A surface that mixes exposed hydrophobic side chains with charged loops poses a double problem: a binder must cover the nonpolar groups without stranding polar ones away from water. Such a site, on a bacterial general stress protein with an FMN-binding split barrel domain, was the target of a 64-residue minibinder. All structures and effects on binding described here were computed, not measured, and may be mistaken.

Target sequence: MDREVVLKKIKEIMKESRIGVLSTSQDNVPDSRYMIFYDQEFDLYTKTSRDSLKIEEIEKNPIAHILLGYDDTKNHSFLEIYANLEVTEDPDVIDWIWEEQDKSFFQSKSDPKLCVIRAIPTSIKLMNSDSEDGPQLVEFD

Starting binder: SELEKEFEKLIILIIDQITLDPPKDTDKINKAIEKAKELVKIMPGKASFLSSVESEANQKMAEQ

In the starting model, the binder's first helix laid Ile11, Ile12 and Ile15 over a strand patch formed by target Ile19, Tyr34, Met35 and Ile36. Binder Thr19 hydrogen-bonded to the target around Ser49, while binder Asp16, Gln17, Leu20 and Asp21 gathered around target Phe105. From the third helix, binder Phe49, Ser52, Val53 and Glu56 engaged target Tyr34. Each mutant was made from, and compared with, the best design so far, called the template.

The mutant I12V/D16Y was a poorer predicted binder. Binder Tyr16 added hydrogen bonds to target Tyr38 and Lys47, but the shortened Val12 lost target Ile19, keeping only Ile36. Thinner hydrophobic cover may have outweighed the polar gains.

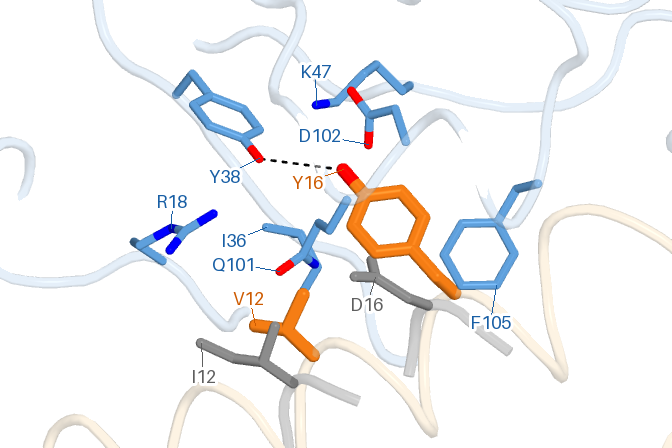
D16Y and I12V near target Ile36, Tyr38, Lys47 and Phe105, with old side chains gray, new ones orange and target residues blue. In every panel, a dashed line is a polar contact in that particular model; only those that persist from model to model count as bonds in the text.

Q17L with L20R underperformed in silico. Binder residue 17 still lay against target Phe105. Arg20 formed a salt bridge to target Asp102 but gave up leucine's contact with Thr48 and brought a positive charge near Lys47. That repulsion, or the separation of binder Thr19 from target Met35, could account for the decline.

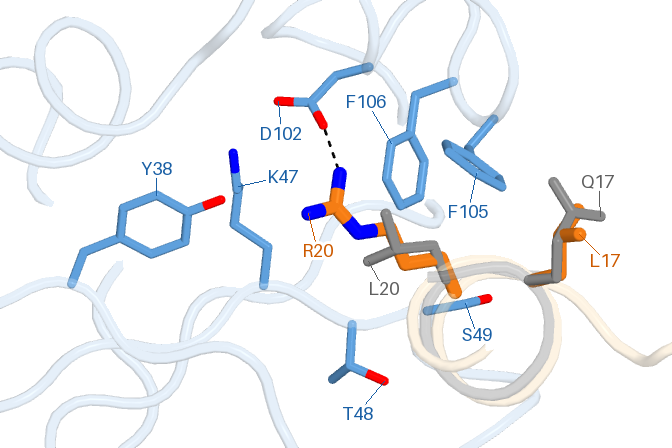
L20R and Q17L beside target Lys47, Asp102, Phe105 and Phe106.

The pair D16E/D21N scored above the starting design and became the template. Longer by one methylene, binder Glu16 reached a hydrogen bond with target Gln101 and stayed on Phe105, though it also approached the acidic Glu99 and Asp102. In the binder's loop, Asn21 only grazed target Phe105. Either the new bond or the removal of a negative charge may have helped.

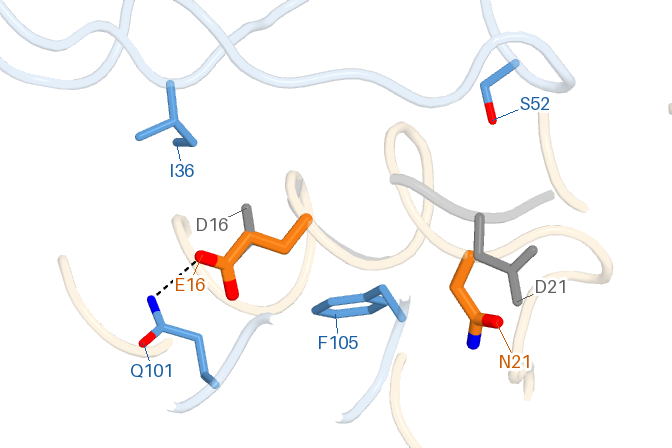
D16E and D21N with target Ile36, Gln101 and Phe105.

E16Q and L20F left predicted binding essentially unchanged and were not kept. Binder Gln16 shed both the charge repulsion and the bond to target Gln101, settling against Ile36 and Phe105. Binder Phe20 retained leucine's partners and added a backbone hydrogen bond to target Ser49, suggesting room for an aromatic ring.

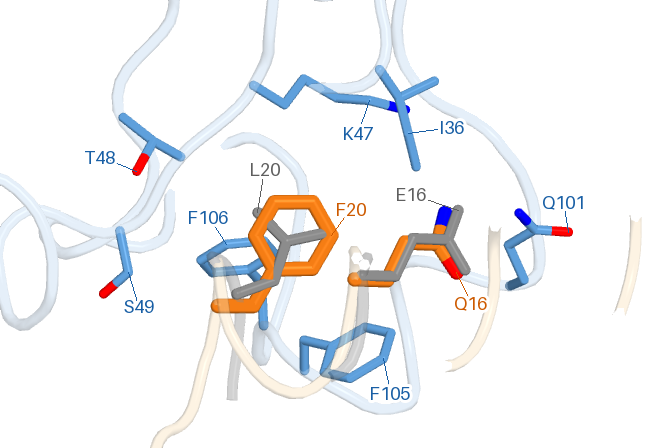
L20F and E16Q among target Ile36, Lys47, Ser49, Phe105 and Phe106.

Together, E8T and E16V were predicted to destabilize the complex greatly. No reliable binding arrangement emerged, so new contacts could not be read. Binder Glu8 had merely brushed target Ile19, whereas Glu16 had bonded to target Gln101. Both replacements branch at the beta carbon, which may have weakened the first helix.

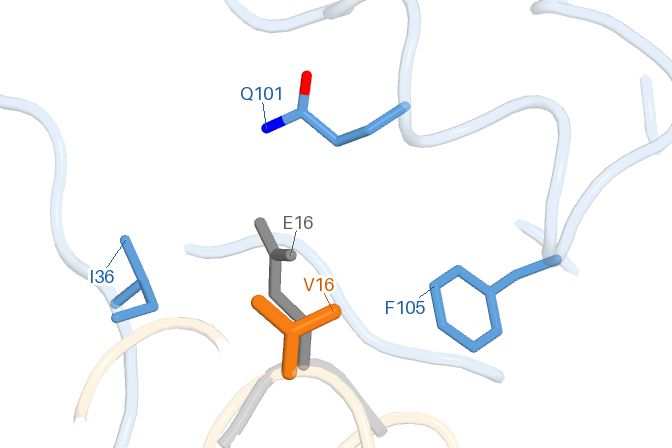
E16V with target Ile36, Gln101 and Phe105.

I15P combined with K24R scored far below the template, and the binder could not be placed with confidence. Its loop residue Lys24 had lacked a steady partner, but its Ile15 had nestled among target Ile19, Tyr34, Met35 and Ile36. Proline, which has no amide hydrogen, probably disturbed both this packing and the helix.

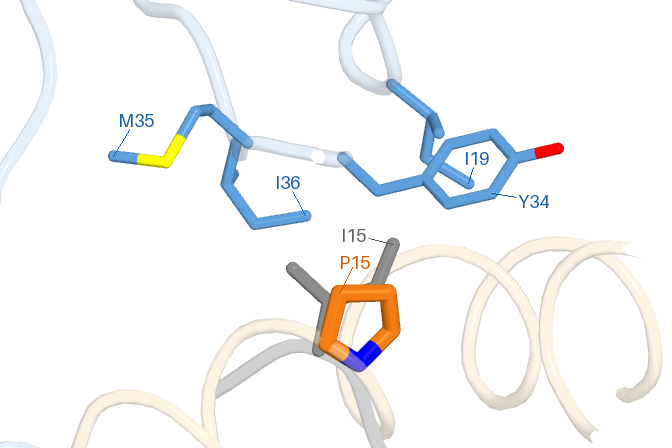
I15P, laid onto the earlier design's pose, against target Ile19, Tyr34, Met35 and Ile36.

The E8K/S52A mutant was expected to be a much weaker binder, and its position on the target was uncertain. Alanine removed the hydroxyl of binder Ser52, a hydrogen-bond partner of target Tyr34, while lysine reversed a charge at the interface rim. Their effects could not be separated.

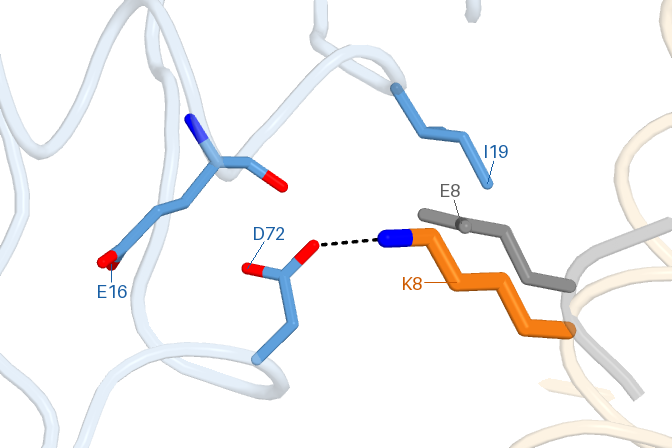
Binder mutation E8K near target Glu16, Ile19 and Asp72.

In the third helix, G45D and F49S gave a far poorer predicted binder with no dependable docking geometry. Binder Phe49 had covered target Ile19 and Tyr34, which a small, polar serine could hardly do. Aspartate may also have been repelled where binder Gly45 had skimmed target Asp72.

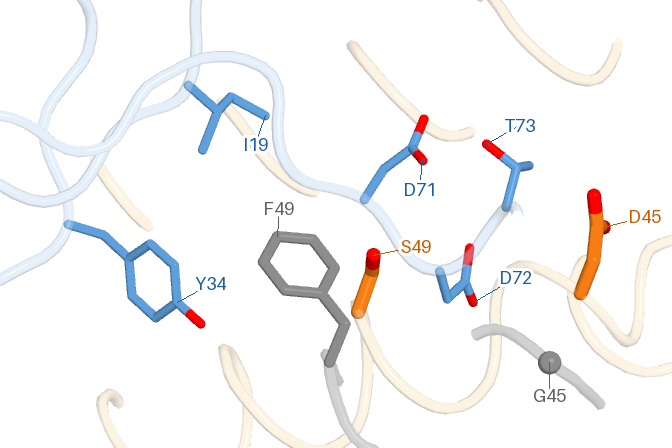
G45D and F49S with target Ile19, Tyr34, Asp72 and Thr73.

E16R with F49L scored below the template. Binder Arg16 gained a salt bridge to target Glu99 and a hydrogen bond to Tyr38, but neared the positive Arg18 and Lys47. Binder Leu49 held target Tyr34 yet no longer reached Ile19, possibly leaving the hydrophobic patch less well covered.

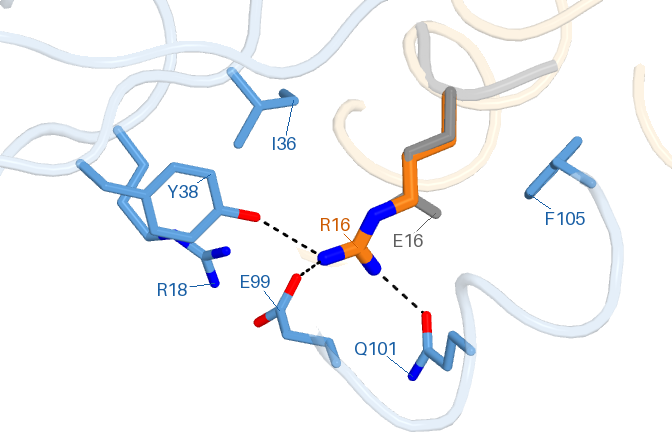
E16R amid target Arg18, Tyr38, Glu99 and Gln101.

Pairing E16Y with E56D was predicted to destabilize the complex. Binder Tyr16 hydrogen-bonded to target Asp102 instead of Gln101. Binder Asp56 rested on target Tyr34 but lost glutamate's bond to that residue's backbone and its contact with Arg33, plausibly for lack of reach.

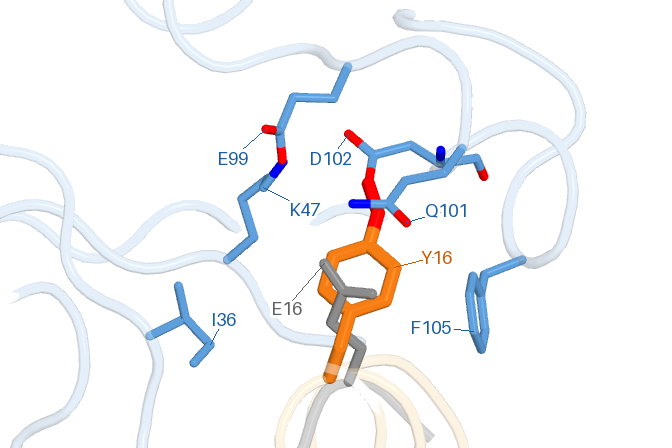
E16Y beside target Gln101, Asp102 and Phe105.

When E16R was combined with L20I, the mutant scored about level with the template, which was retained. Binder Arg16 formed salt bridges with target Glu99 and Asp102, while Ile20 kept target Phe105 and Phe106 but lost Lys47 and Thr48. Gains and losses may have cancelled. The result also hinted that F49L had been the costlier half of E16R/F49L.

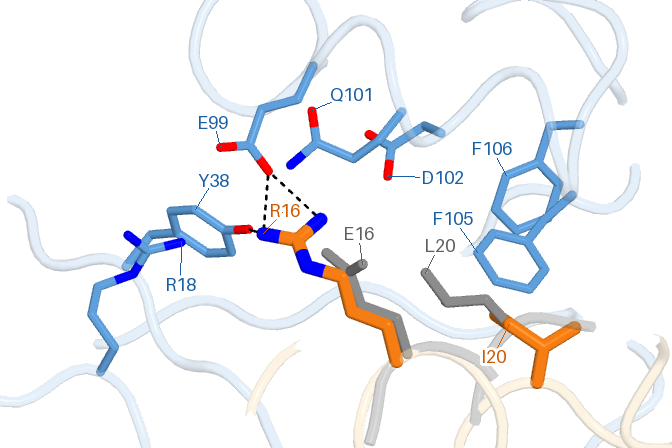
L20I and E16R with target Glu99, Asp102, Phe105 and Phe106.

I18L and T26E outperformed the template in silico, and both were carried forward. Binder residue 18 only brushed target Ser52 before and after, and residue 26, in the second helix, had no lasting partner. The contacts did not explain the gain, although both new residues generally suit helices better.

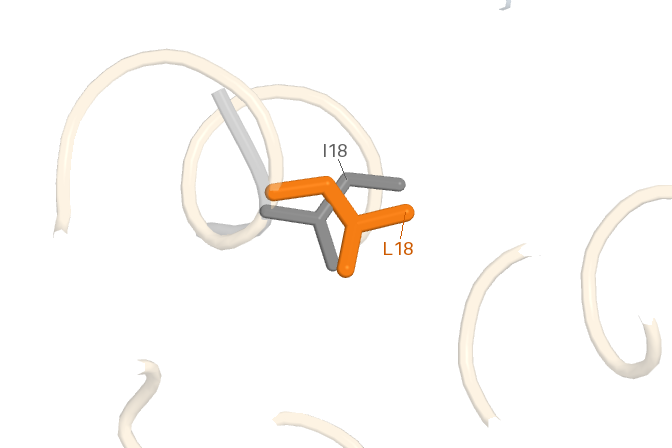
I18L, with no target residue near enough to be drawn.

The conservative pair E8D/I11L was expected to bind much more weakly. Binder residue 8 remained marginal, but Leu11 kept only a glancing contact with target Ile19, against which binder Phe49 now rested. The fit may depend on isoleucine's shape, and aspartate may also have cost helical stability.

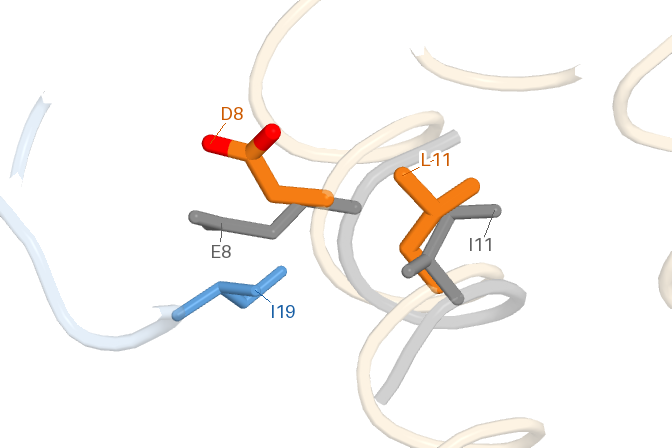
I11L and E8D next to target Ile19.

A mutant carrying I11V and P22Y underperformed by a wide margin in silico. Binder Val11 still met target Ile19, but Tyr22 lost proline's hold on target Ser49 and Asp51. The backbone bond between binder Thr19 and target Ser49 also disappeared, suggesting that the proline had helped position the end of the helix.

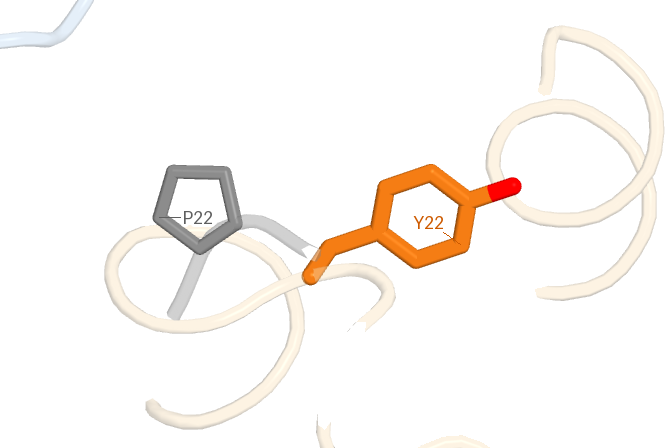
P22Y, with the old binder laid onto the new pose and no target residue close enough to draw.

I15H together with K46E scored far below the template and yielded no trustworthy model of the complex. Histidine put a polar ring where binder Ile15 had met the hydrophobic patch, and glutamate reversed the charge that had paired binder Lys46 with target Asp71. Either could have been damaging.

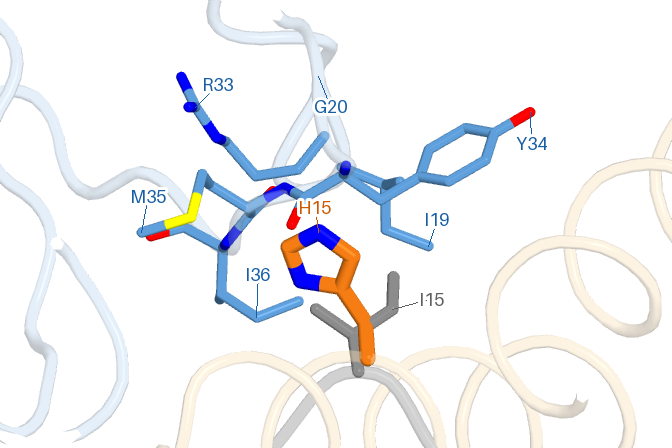
I15H, laid onto the earlier design's pose, beside target Ile19, Tyr34, Met35 and Ile36.

L20M and V53M made a poorer predicted binder. Binder Met20 kept leucine's neighbours and Met53 stayed on target Tyr34, while binder Gln17 slipped off target Phe105. The contacts explained little, though ordering flexible methionines may have carried an entropic cost.

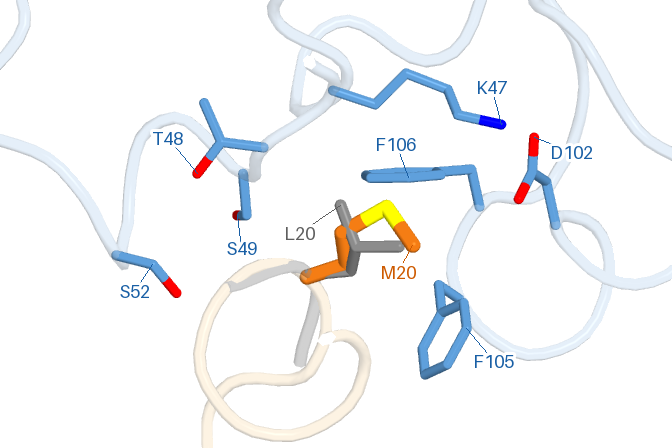
L20M among target Lys47, Thr48, Phe105 and Phe106.

K24P with Q59R was predicted to stabilize the complex, and this mutant became the template. Binder Pro24 gave up a faint contact with target Ser52, and Arg59 made an equally faint one with target Ser32. Binder Glu56 also settled against target Tyr34, while Gln17 left target Phe105. A stiffer loop or a better-seated third helix might have been responsible.

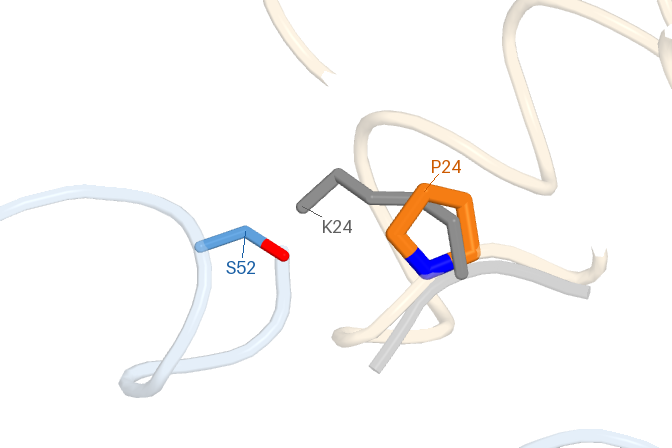
K24P near target Ser52.

The I15M/P22Y mutant was expected to be a far weaker binder, and no convincing placement on the target was found. Methionine, though hydrophobic, may have lacked the compact, branched shape that had fitted binder Ile15 among target Ile19, Tyr34, Met35 and Ile36. Yet binder Pro22 had rested on target Ser49, Asp51 and Ser52, and its replacement by tyrosine had already accompanied one steep decline, so neither mutation could be singled out.

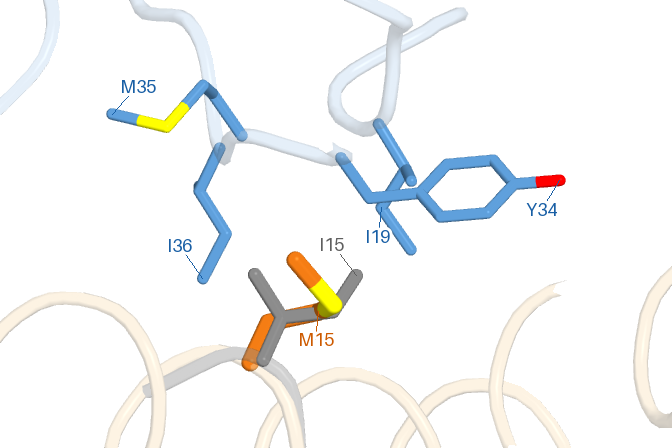
I15M with target Ile19, Tyr34, Met35 and Ile36.

Introducing I11T and K60R gave a mutant that scored far below the template. Smaller and more polar than isoleucine, binder Thr11 only skimmed target Ile19, and binder Arg60 lost lysine's slight contact with target Arg33. The hydrogen bond from binder Ser52 to target Tyr34 vanished too, as did the packing of binder Pro22 against target Ser52 and of binder Glu56 against target Arg33. Every mutant that replaced binder Ile11 had fared much worse, which suggested that both its size and its shape mattered.

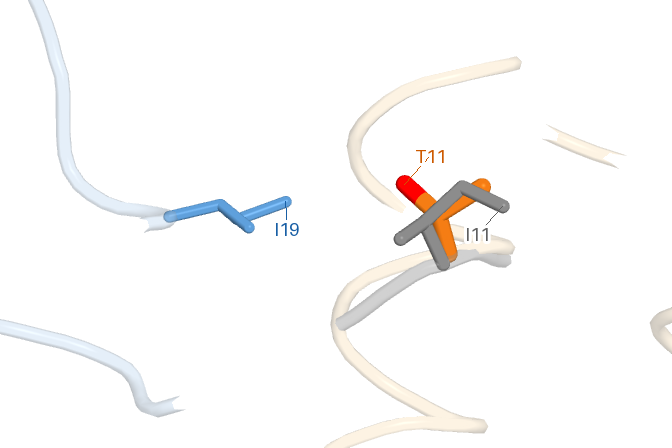
I11T beside target Ile19.

The best design thus carried D16E, I18L, D21N, K24P, T26E and Q59R. It was expected to be a far stronger binder than the starting design, and its interface was modelled with confidence.

Final binder: SELEKEFEKLIILIIEQLTLNPPPDEDKINKAIEKAKELVKIMPGKASFLSSVESEANRKMAEQ

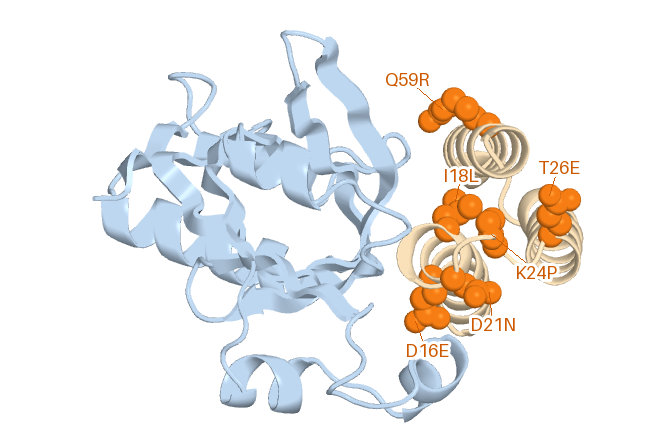
The whole final complex, with the target pale blue, the binder pale orange and side chains that differ from the start as orange spheres.

Because mutations came in pairs, preferences at single positions remained inferences. The predictions favored binder isoleucines at 11, 12 and 15 and phenylalanine at 49 over the hydrophobic patch around target Ile19, with binder Ser52, Val53 and Glu56 holding target Tyr34 and binder Lys46 opposite target Asp71. Binder Thr19 and Pro22 secured the segment around target Ser49. Near target Phe105, binder position 20 suited leucine and apparently tolerated phenylalanine or isoleucine, while position 16 suited a long polar side chain such as glutamate.

The predictions disfavored mutants that shrank, reshaped or made polar the side chains on the target's Ile19 patch, or that replaced binder Glu8 or Pro22, and extra hydrogen bonds or salt bridges were no guarantee of improvement. The favored designs left the hydrophobic centre intact and changed the rim and the scaffold behind it.